Q: A tryptophan sits in a loop at this site on a DUF3293 domain-containing protein from Alphaproteobacteria. How does the starting minibinder meet it and the surrounding surface?

Target: MPVSEVPAELIEAYKRTQYLVHTKDGILALRVGQPSNELADLIHAAQAVSGTFITAENPFSEALAADENKARQAHLREDLVGLGAVVIDGAGQGNDPSWPAEASYAAIGISLEQACELGRKYQQNAIIWFDASGTPELIVLR

Starting binder: SDEELKEAFEKFKKAFKELIEEGKHEEANELVDSMEKQLKNSGSDKELVKELLIELYEMRAPL

Co-folded model of the target and the binder:
């Protein structure tokens, strides 16, 4: 079996993180492995079957200057729109709320293959993927 | 000792937050790398080390 380059403790950190989707009706908080009826409803409302929660910020968890992260996020948003996704602003929020959230997108109407390709393009350790059931799944990319 | 490692980790968290607030990203990344190495090479309790590593990674970037 191939050995993942991502430390097991980093994967556990991702599983403990809240992935916030800033919907028109309020903030939807997602967690890996926790089904969400609200997320399933969003997917169905968009007439889609899947989507991703993804960021371009801080490649391989290395902090970057705010200007560089902003440019990366703009390019990712363009890529997602170009694929036909419904793009919703979001943020990843670790356990301590005093730390800055990591700007992200929920992109409805994105296949697993598309999500993985984008995650690799932007040097991310992982992406979150979900099907119509609304259950977020952690997909480790390296 | 376990208590010395916990104290070092609390000092690390404060220093990391200050560096990020000051825009000193390269220094912040180096501090994280140093703390990560210290945790992995410590003689402390394995469960303590595991939990501190998880907390370090939660602080750094959620994805």
């Amino acid at each position: 079996m191939p050995v993942s380059e991502v430390p097991a403790e980093l994967i556990e950190a991702y599983k403990r993180t809240q992935y916030l989707v800033h919907t028109k009706d309020g903030i939807l908080a997602l967690r890996v492995g926790q089904p969400s009826n609200e997320l399933a409803d969003l997917i169905h409302a968009a007439q889609a079957v899947s989507g991703t929660f993804i960021t371009a910020e801080n490649p391989f968890s290395e902090a970057l200057a705010a200007d560089e992260n902003k440019a990366r996020q703009a390019h990712l948003r363009e890529d997602l729109v170009g694929l036909g996704a419904v793009v919703i602003d979001g943020a990843g929020q670790g356990n301590d709320p005093s730390w800055p959230a990591e700007a992200s997108y929920a992109a409805i109407g994105i296949s697993l293959e598309q999500a993985c390709e984008l995650g690799r393009k932007y040097q991310q350790n992982a992406i979150i993927w979900f099907d119509a059931s609304g259950t977020p799944e952690l997909i480790v990319l390296r | 000792s376990d208590e010395e490692l916990k104290e070092a980790f609390e000092k690390f968290k404060k220093a990391f937050k200050e560096l990020i607030e000051e825009g000193k990203h390269e220094e912040a990344n180096e501090l994280v790398d140093s703390m990560e190495k210290q945790l992995k090479n410590s003689g402390s309790d394995k469960e303590l080390v595991k939990e501190l590593l998880i907390e370090l990674y939660e602080m750094r970037a959620p994805l």

A: Binder F16 and K17 in helix 1 and M59 in helix 3 lie against that tryptophan, target W99. Helix 2 follows the target's E62 to A65 loop, helix 3 meets a target helix, and the binder's tail ends with L63 among target Y19, F53, T55, A126 and I128. All structures and binding changes here are computed by a model, not measured.

Q: Each step mutates the parent, the best binder so far. What does K17V+I54Y do?

A: It is far less likely to bind, by the model, and has no reliable placement. Binder I54 normally fits against target E9, E12, A13 and R16. Tyrosine may be too bulky there, though shortening binder residue 17 could also matter.

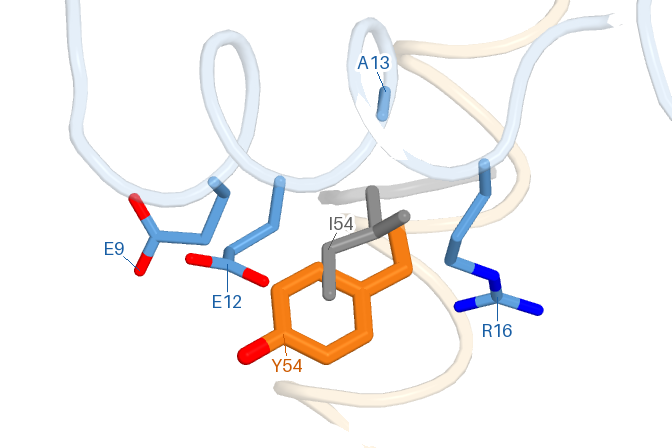
I54Y beside target E9, E12, A13 and R16, with the old side chain gray, the new orange and target residues blue. In every panel, a dashed line is a polar contact in that particular model; the text counts only contacts that most of the models share.

Q: What about H25W+L63E?

A: Binding becomes far less likely, and the model cannot settle on an arrangement. Binder H25, in helix 2, normally rests on the target loop, while L63 fills a largely hydrophobic pocket, where burying a charge is plausibly costly.

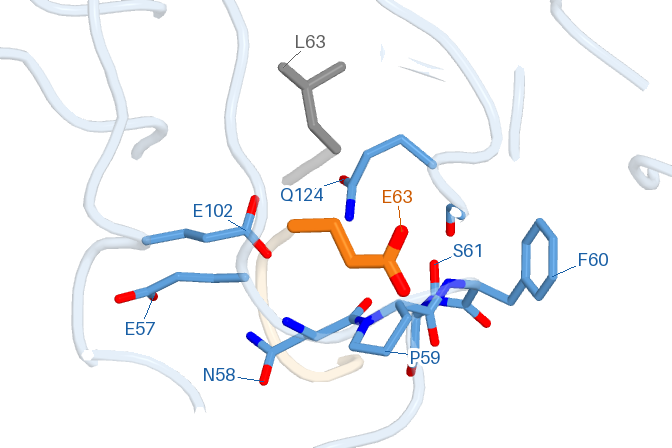
L63E near target S61, E102 and Q124.

Q: And K17Y+H25L+E51Y?

A: The model rates it less likely to bind. Binder Y17 and L25 keep their predecessors' contacts, but Y51 in helix 3 gives up a salt bridge to target R16. That may be the cost, although binder E58 picks up a bridge to the same arginine.

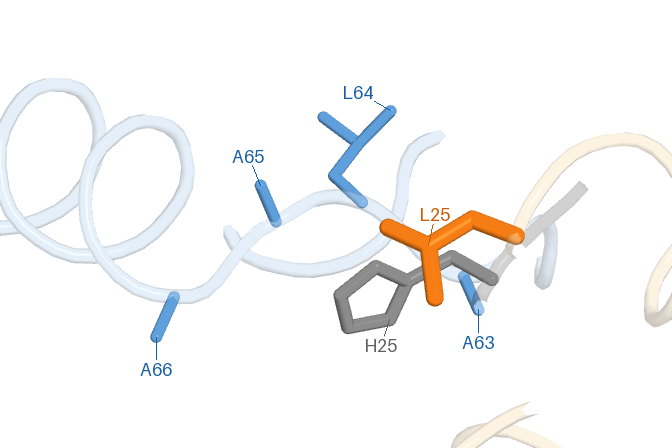
H25L beside target A63, L64 and A65.

Q: How does P62V+L63E fare in the tail?

A: Predicted binding is far less likely, with no dependable pose. In the parent, the backbones of P62 and L63 hydrogen-bond to target Y19 and E102, respectively. Removing proline's rigidity while charging its neighbor may undo this anchor.

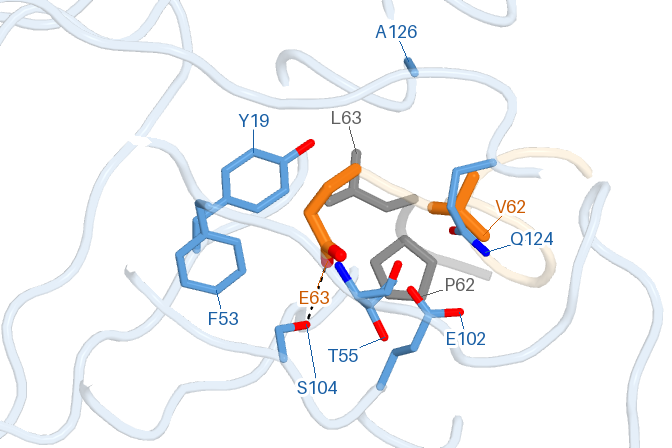
P62V+L63E among target Y19, F53, T55 and E102.

Q: What happens with Y57A+E58D in helix 3?

A: It is about as likely to bind as the parent, by the model. Binder A57 no longer reaches target P7, while D58 hydrogen-bonds to target N95 and takes over binder E51's bridge to target R16. Gains and losses may cancel, and the parent stays.

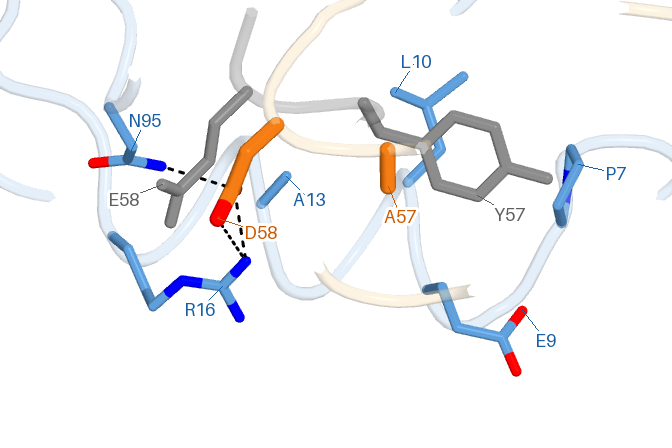
Y57A+E58D with target P7, L10, R16 and N95.

Q: And N29K+E51D?

A: This pair lowers the modelled chance of binding. Binder residue 29, in helix 2, loses hydrogen bonds to target E62 and the target A63 backbone. Binder D51 keeps its charge but loses target R16, perhaps because aspartate is too short.

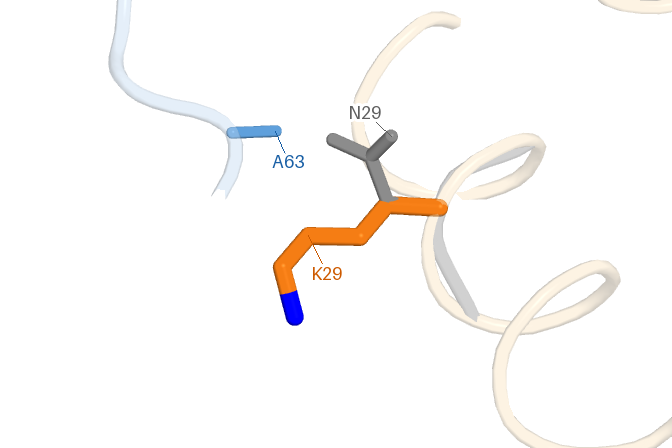
N29K beside target A63.

Q: What does N29H+A61N change?

A: The predicted likelihood of binding hardly moves, so neither is kept. Binder N61, in the tail, still touches target S61, and helix 1 gains contact with target P100. Binder H29 loses the same hydrogen bonds as K29, suggesting they are dispensable or can be offset.

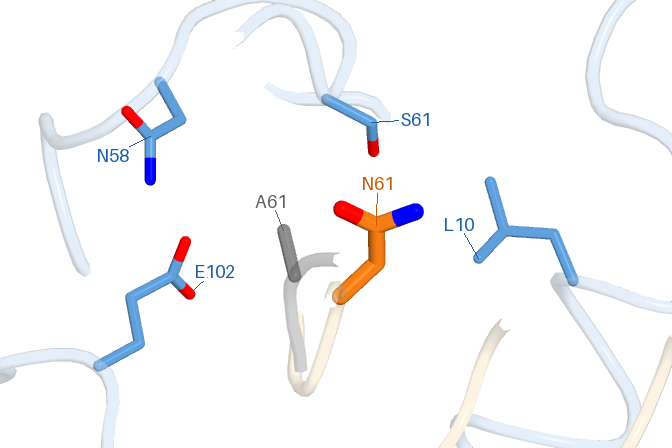
A61N near target N58, S61 and E102.

Q: How about H25K+P62Q?

A: It is less likely to bind, by the model, and sits differently. Binder K25 leaves the target loop, and binder Q62 loses proline's contacts with target Y19, G92 and E102. Either mutation could drive the shift.

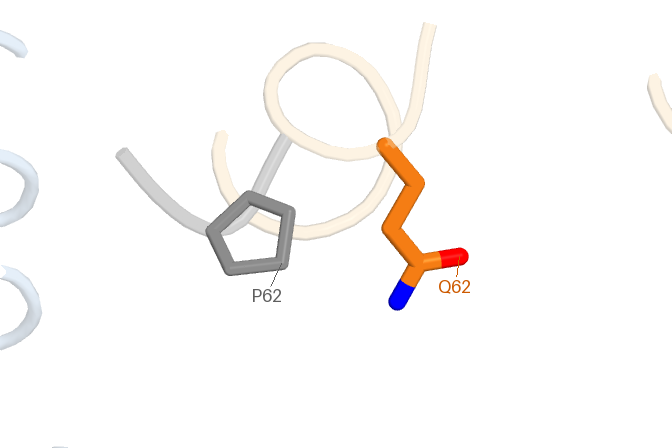
P62Q, with the parent overlaid on the new pose.

Q: And K17E+H25F+L53F?

A: The model makes binding far less likely. Binder E17 leaves target W99 and only grazes target S98. Binder F25 loses target A63, while binder F53 stays on target E9. Glutamate may suit the tryptophan's electron-rich ring poorly, but its effect is not isolated.

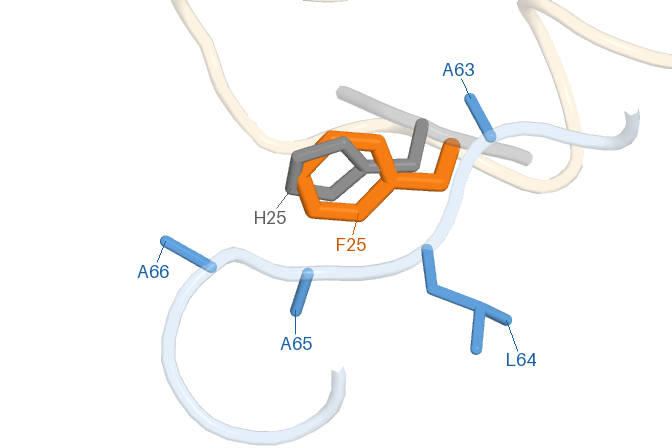
H25F alongside target A63, L64 and A65.

Q: What comes of K50Y+E51N?

A: Binding is predicted to be less likely. Binder Y50 rests on target E9, which the lysine only brushes, but neutral N51 loses the bridge to target R16. That loss recurs with each replacement of binder E51, suggesting that glutamate's length and charge both matter.

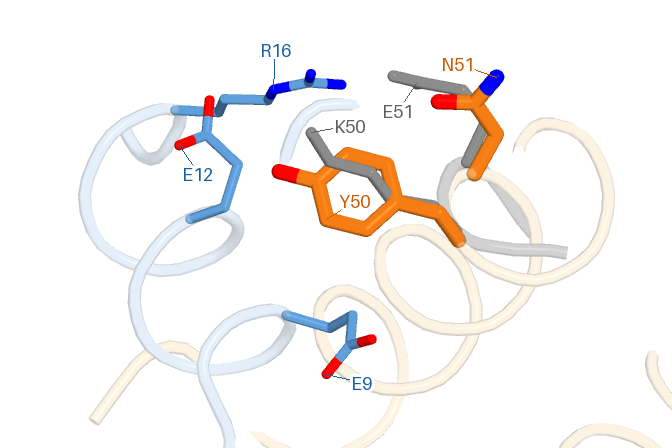
K50Y+E51N near target E9, E12 and R16.

Q: What about H25M+R60K+P62T?

A: This variant is far less likely to bind, by the model, which finds no convincing placement. The parent's R60 hydrogen-bonds to the target S61 backbone and pairs with target E62. Changing it along with the nearby proline may unsettle the tail.

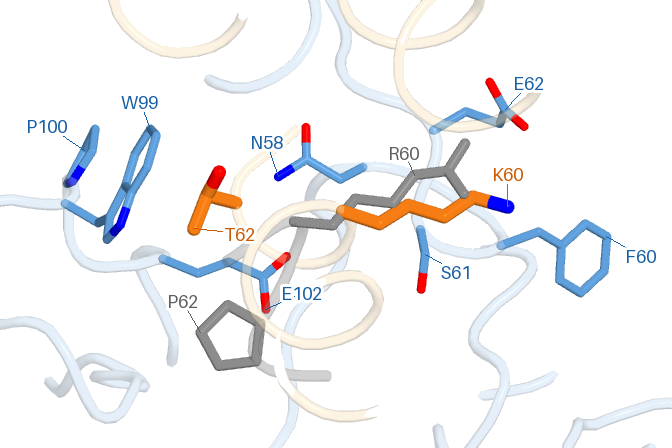
R60K+P62T near target S61, E62 and E102.

Q: And H25A+M59I?

A: It is more likely to bind, by the model, and becomes the parent. Binder A25 retains target A63 and L64, and binder I59 stays on target W99. Binder K17 gains a hydrogen bond to the target S98 backbone, and binder L63 reaches target Y14. Branched isoleucine may seat the tryptophan better, but neither mutation is tested alone.

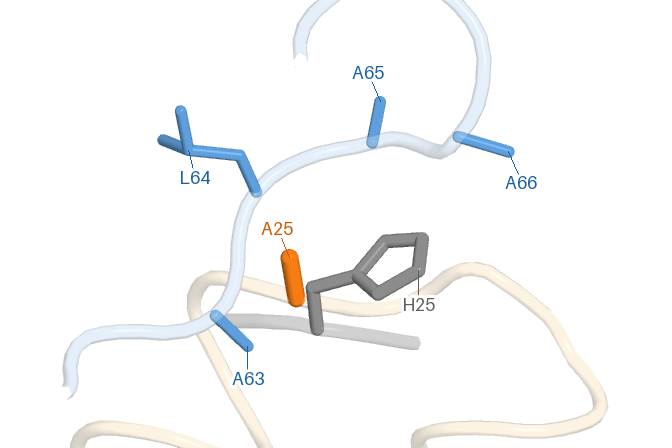
H25A beside target A63, L64 and A65.

Q: How does A25Y+L63Y do?

A: Its modelled chance of binding falls sharply. Binder Y25 shifts along the target loop. Binder Y63 gains a hydrogen bond to target S104 but loses target A126 and I128, so the pocket seems to prefer leucine to a larger or more polar group.

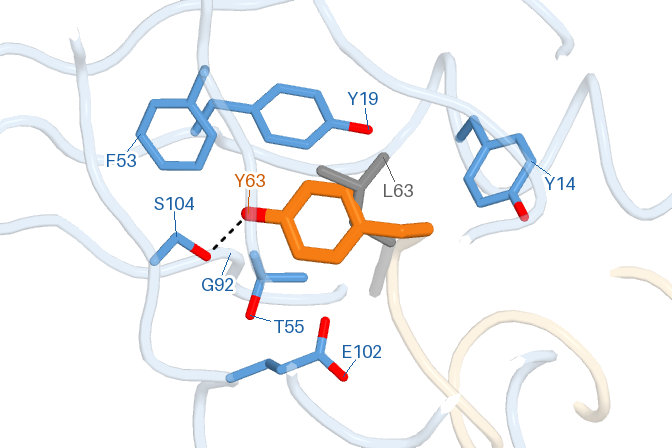
L63Y among target Y14, Y19, F53 and S104.

Q: What does K17R+A25L do?

A: The model finds binding more likely, and both mutations carry forward. Binder R17 stays on target W99 and adds hydrogen bonding to target S98, as its broad guanidinium group allows. Binder L25 trades target A63 for A65. The arginine is a plausible, unproven source of the gain.

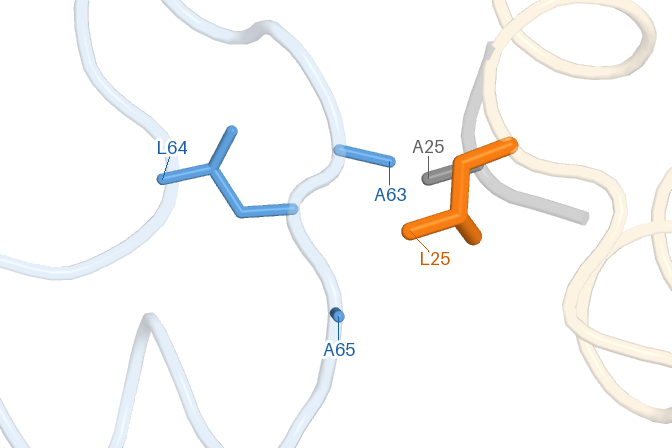
A25L next to target A63, L64 and A65.

Q: And F16Y+D33R+K50R?

A: Predicted binding becomes more likely, making this the parent. Binder Y16 stays on target W99, and binder R33 in helix 2 forms a salt bridge with target E62, where the aspartate has no steady contact. That attraction may outweigh placing binder R50 near the like-charged target R16.

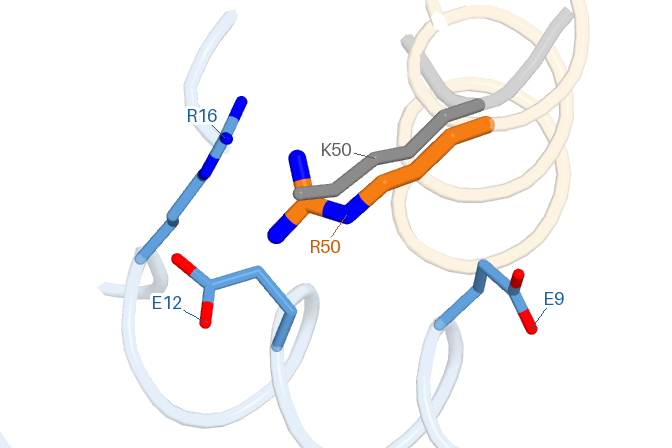
K50R near target E9, E12 and R16.

Q: What about L25A+K40L?

A: By the model, it is about equally likely to bind, so the parent stands. Binder A25 touches target A63 instead of A65, and binder residue 40, in helix 2, makes no lasting target contact either way.

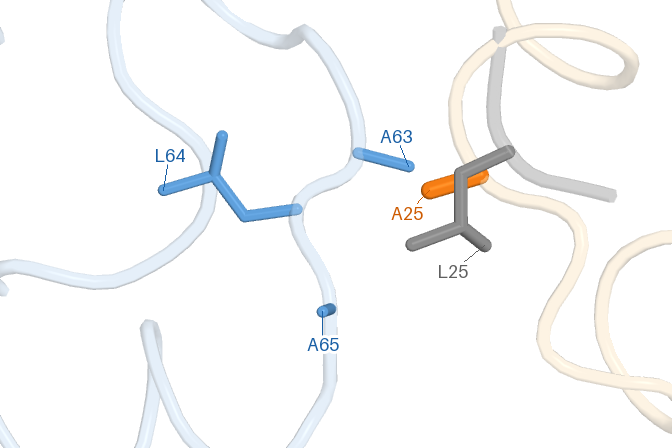
L25A beside target A63, L64 and A65.

Q: And E7K+L25A+V49I?

A: The computed likelihood of binding is essentially unchanged, and nothing is adopted. Binder residues 7 and 49 stay off the interface, A25 makes the same swap, and E58 moves from target A13 to target G94 and N95.

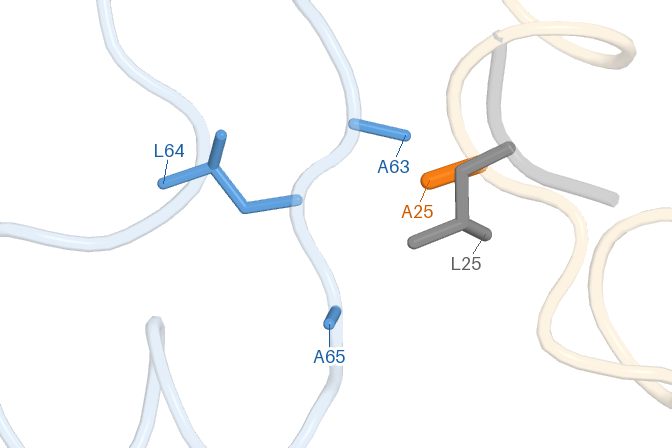
L25A with target loop residues A63 to A65.

Q: How does L25A+L56M fare?

A: The model sees no real change in the chance of binding, and the parent remains. Binder residue 56, in helix 3, has no steady target contact before or after, and A25 repeats its swap. Alanine and leucine appear interchangeable at 25 in this parent.

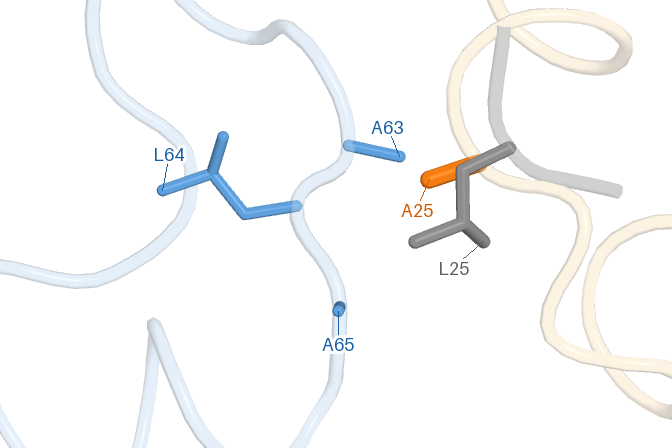
L25A facing target A63, L64 and A65.

Q: Which design comes out best overall?

A: The one carrying F16Y+K17R+H25L+D33R+K50R+M59I. By the model, it is far more likely to bind than the start, and its interface is predicted with confidence.

Final binder: SDEELKEAFEKFKKAYRELIEEGKLEEANELVRSMEKQLKNSGSDKELVRELLIELYEIRAPL

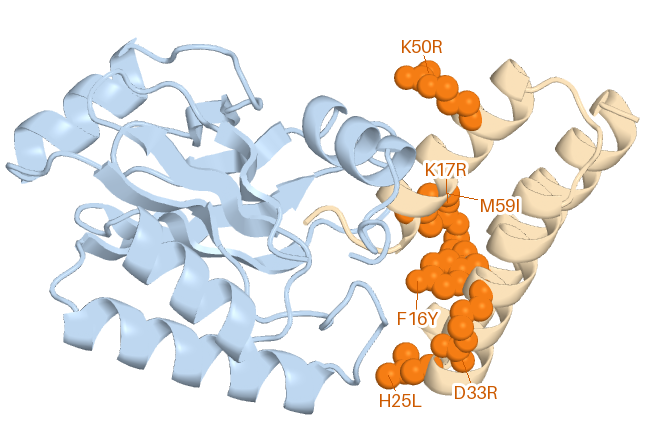
The final complex, with the target pale blue, the binder pale orange and side chains that differ from the start as orange spheres.

Q: What does this target want from a binder?

A: The predictions favor a binder tail ending in P62 and L63, with its backbone hydrogen-bonded and leucine in the hydrophobic pocket. Around target W99, they favor an aromatic at binder position 16, an aliphatic side chain at 59 and an arginine at 17 that also reaches target S98. Binder E51 and R33 supply opposite charges for target R16 and E62, binder I54 fits the target helix, and alanine or leucine serves at binder position 25.

They disfavor designs that put glutamate or tyrosine at binder position 63, replace P62 or E51, or put an acid at 17 or tyrosine at 54. Because every step combines mutations, each single-residue preference remains an inference.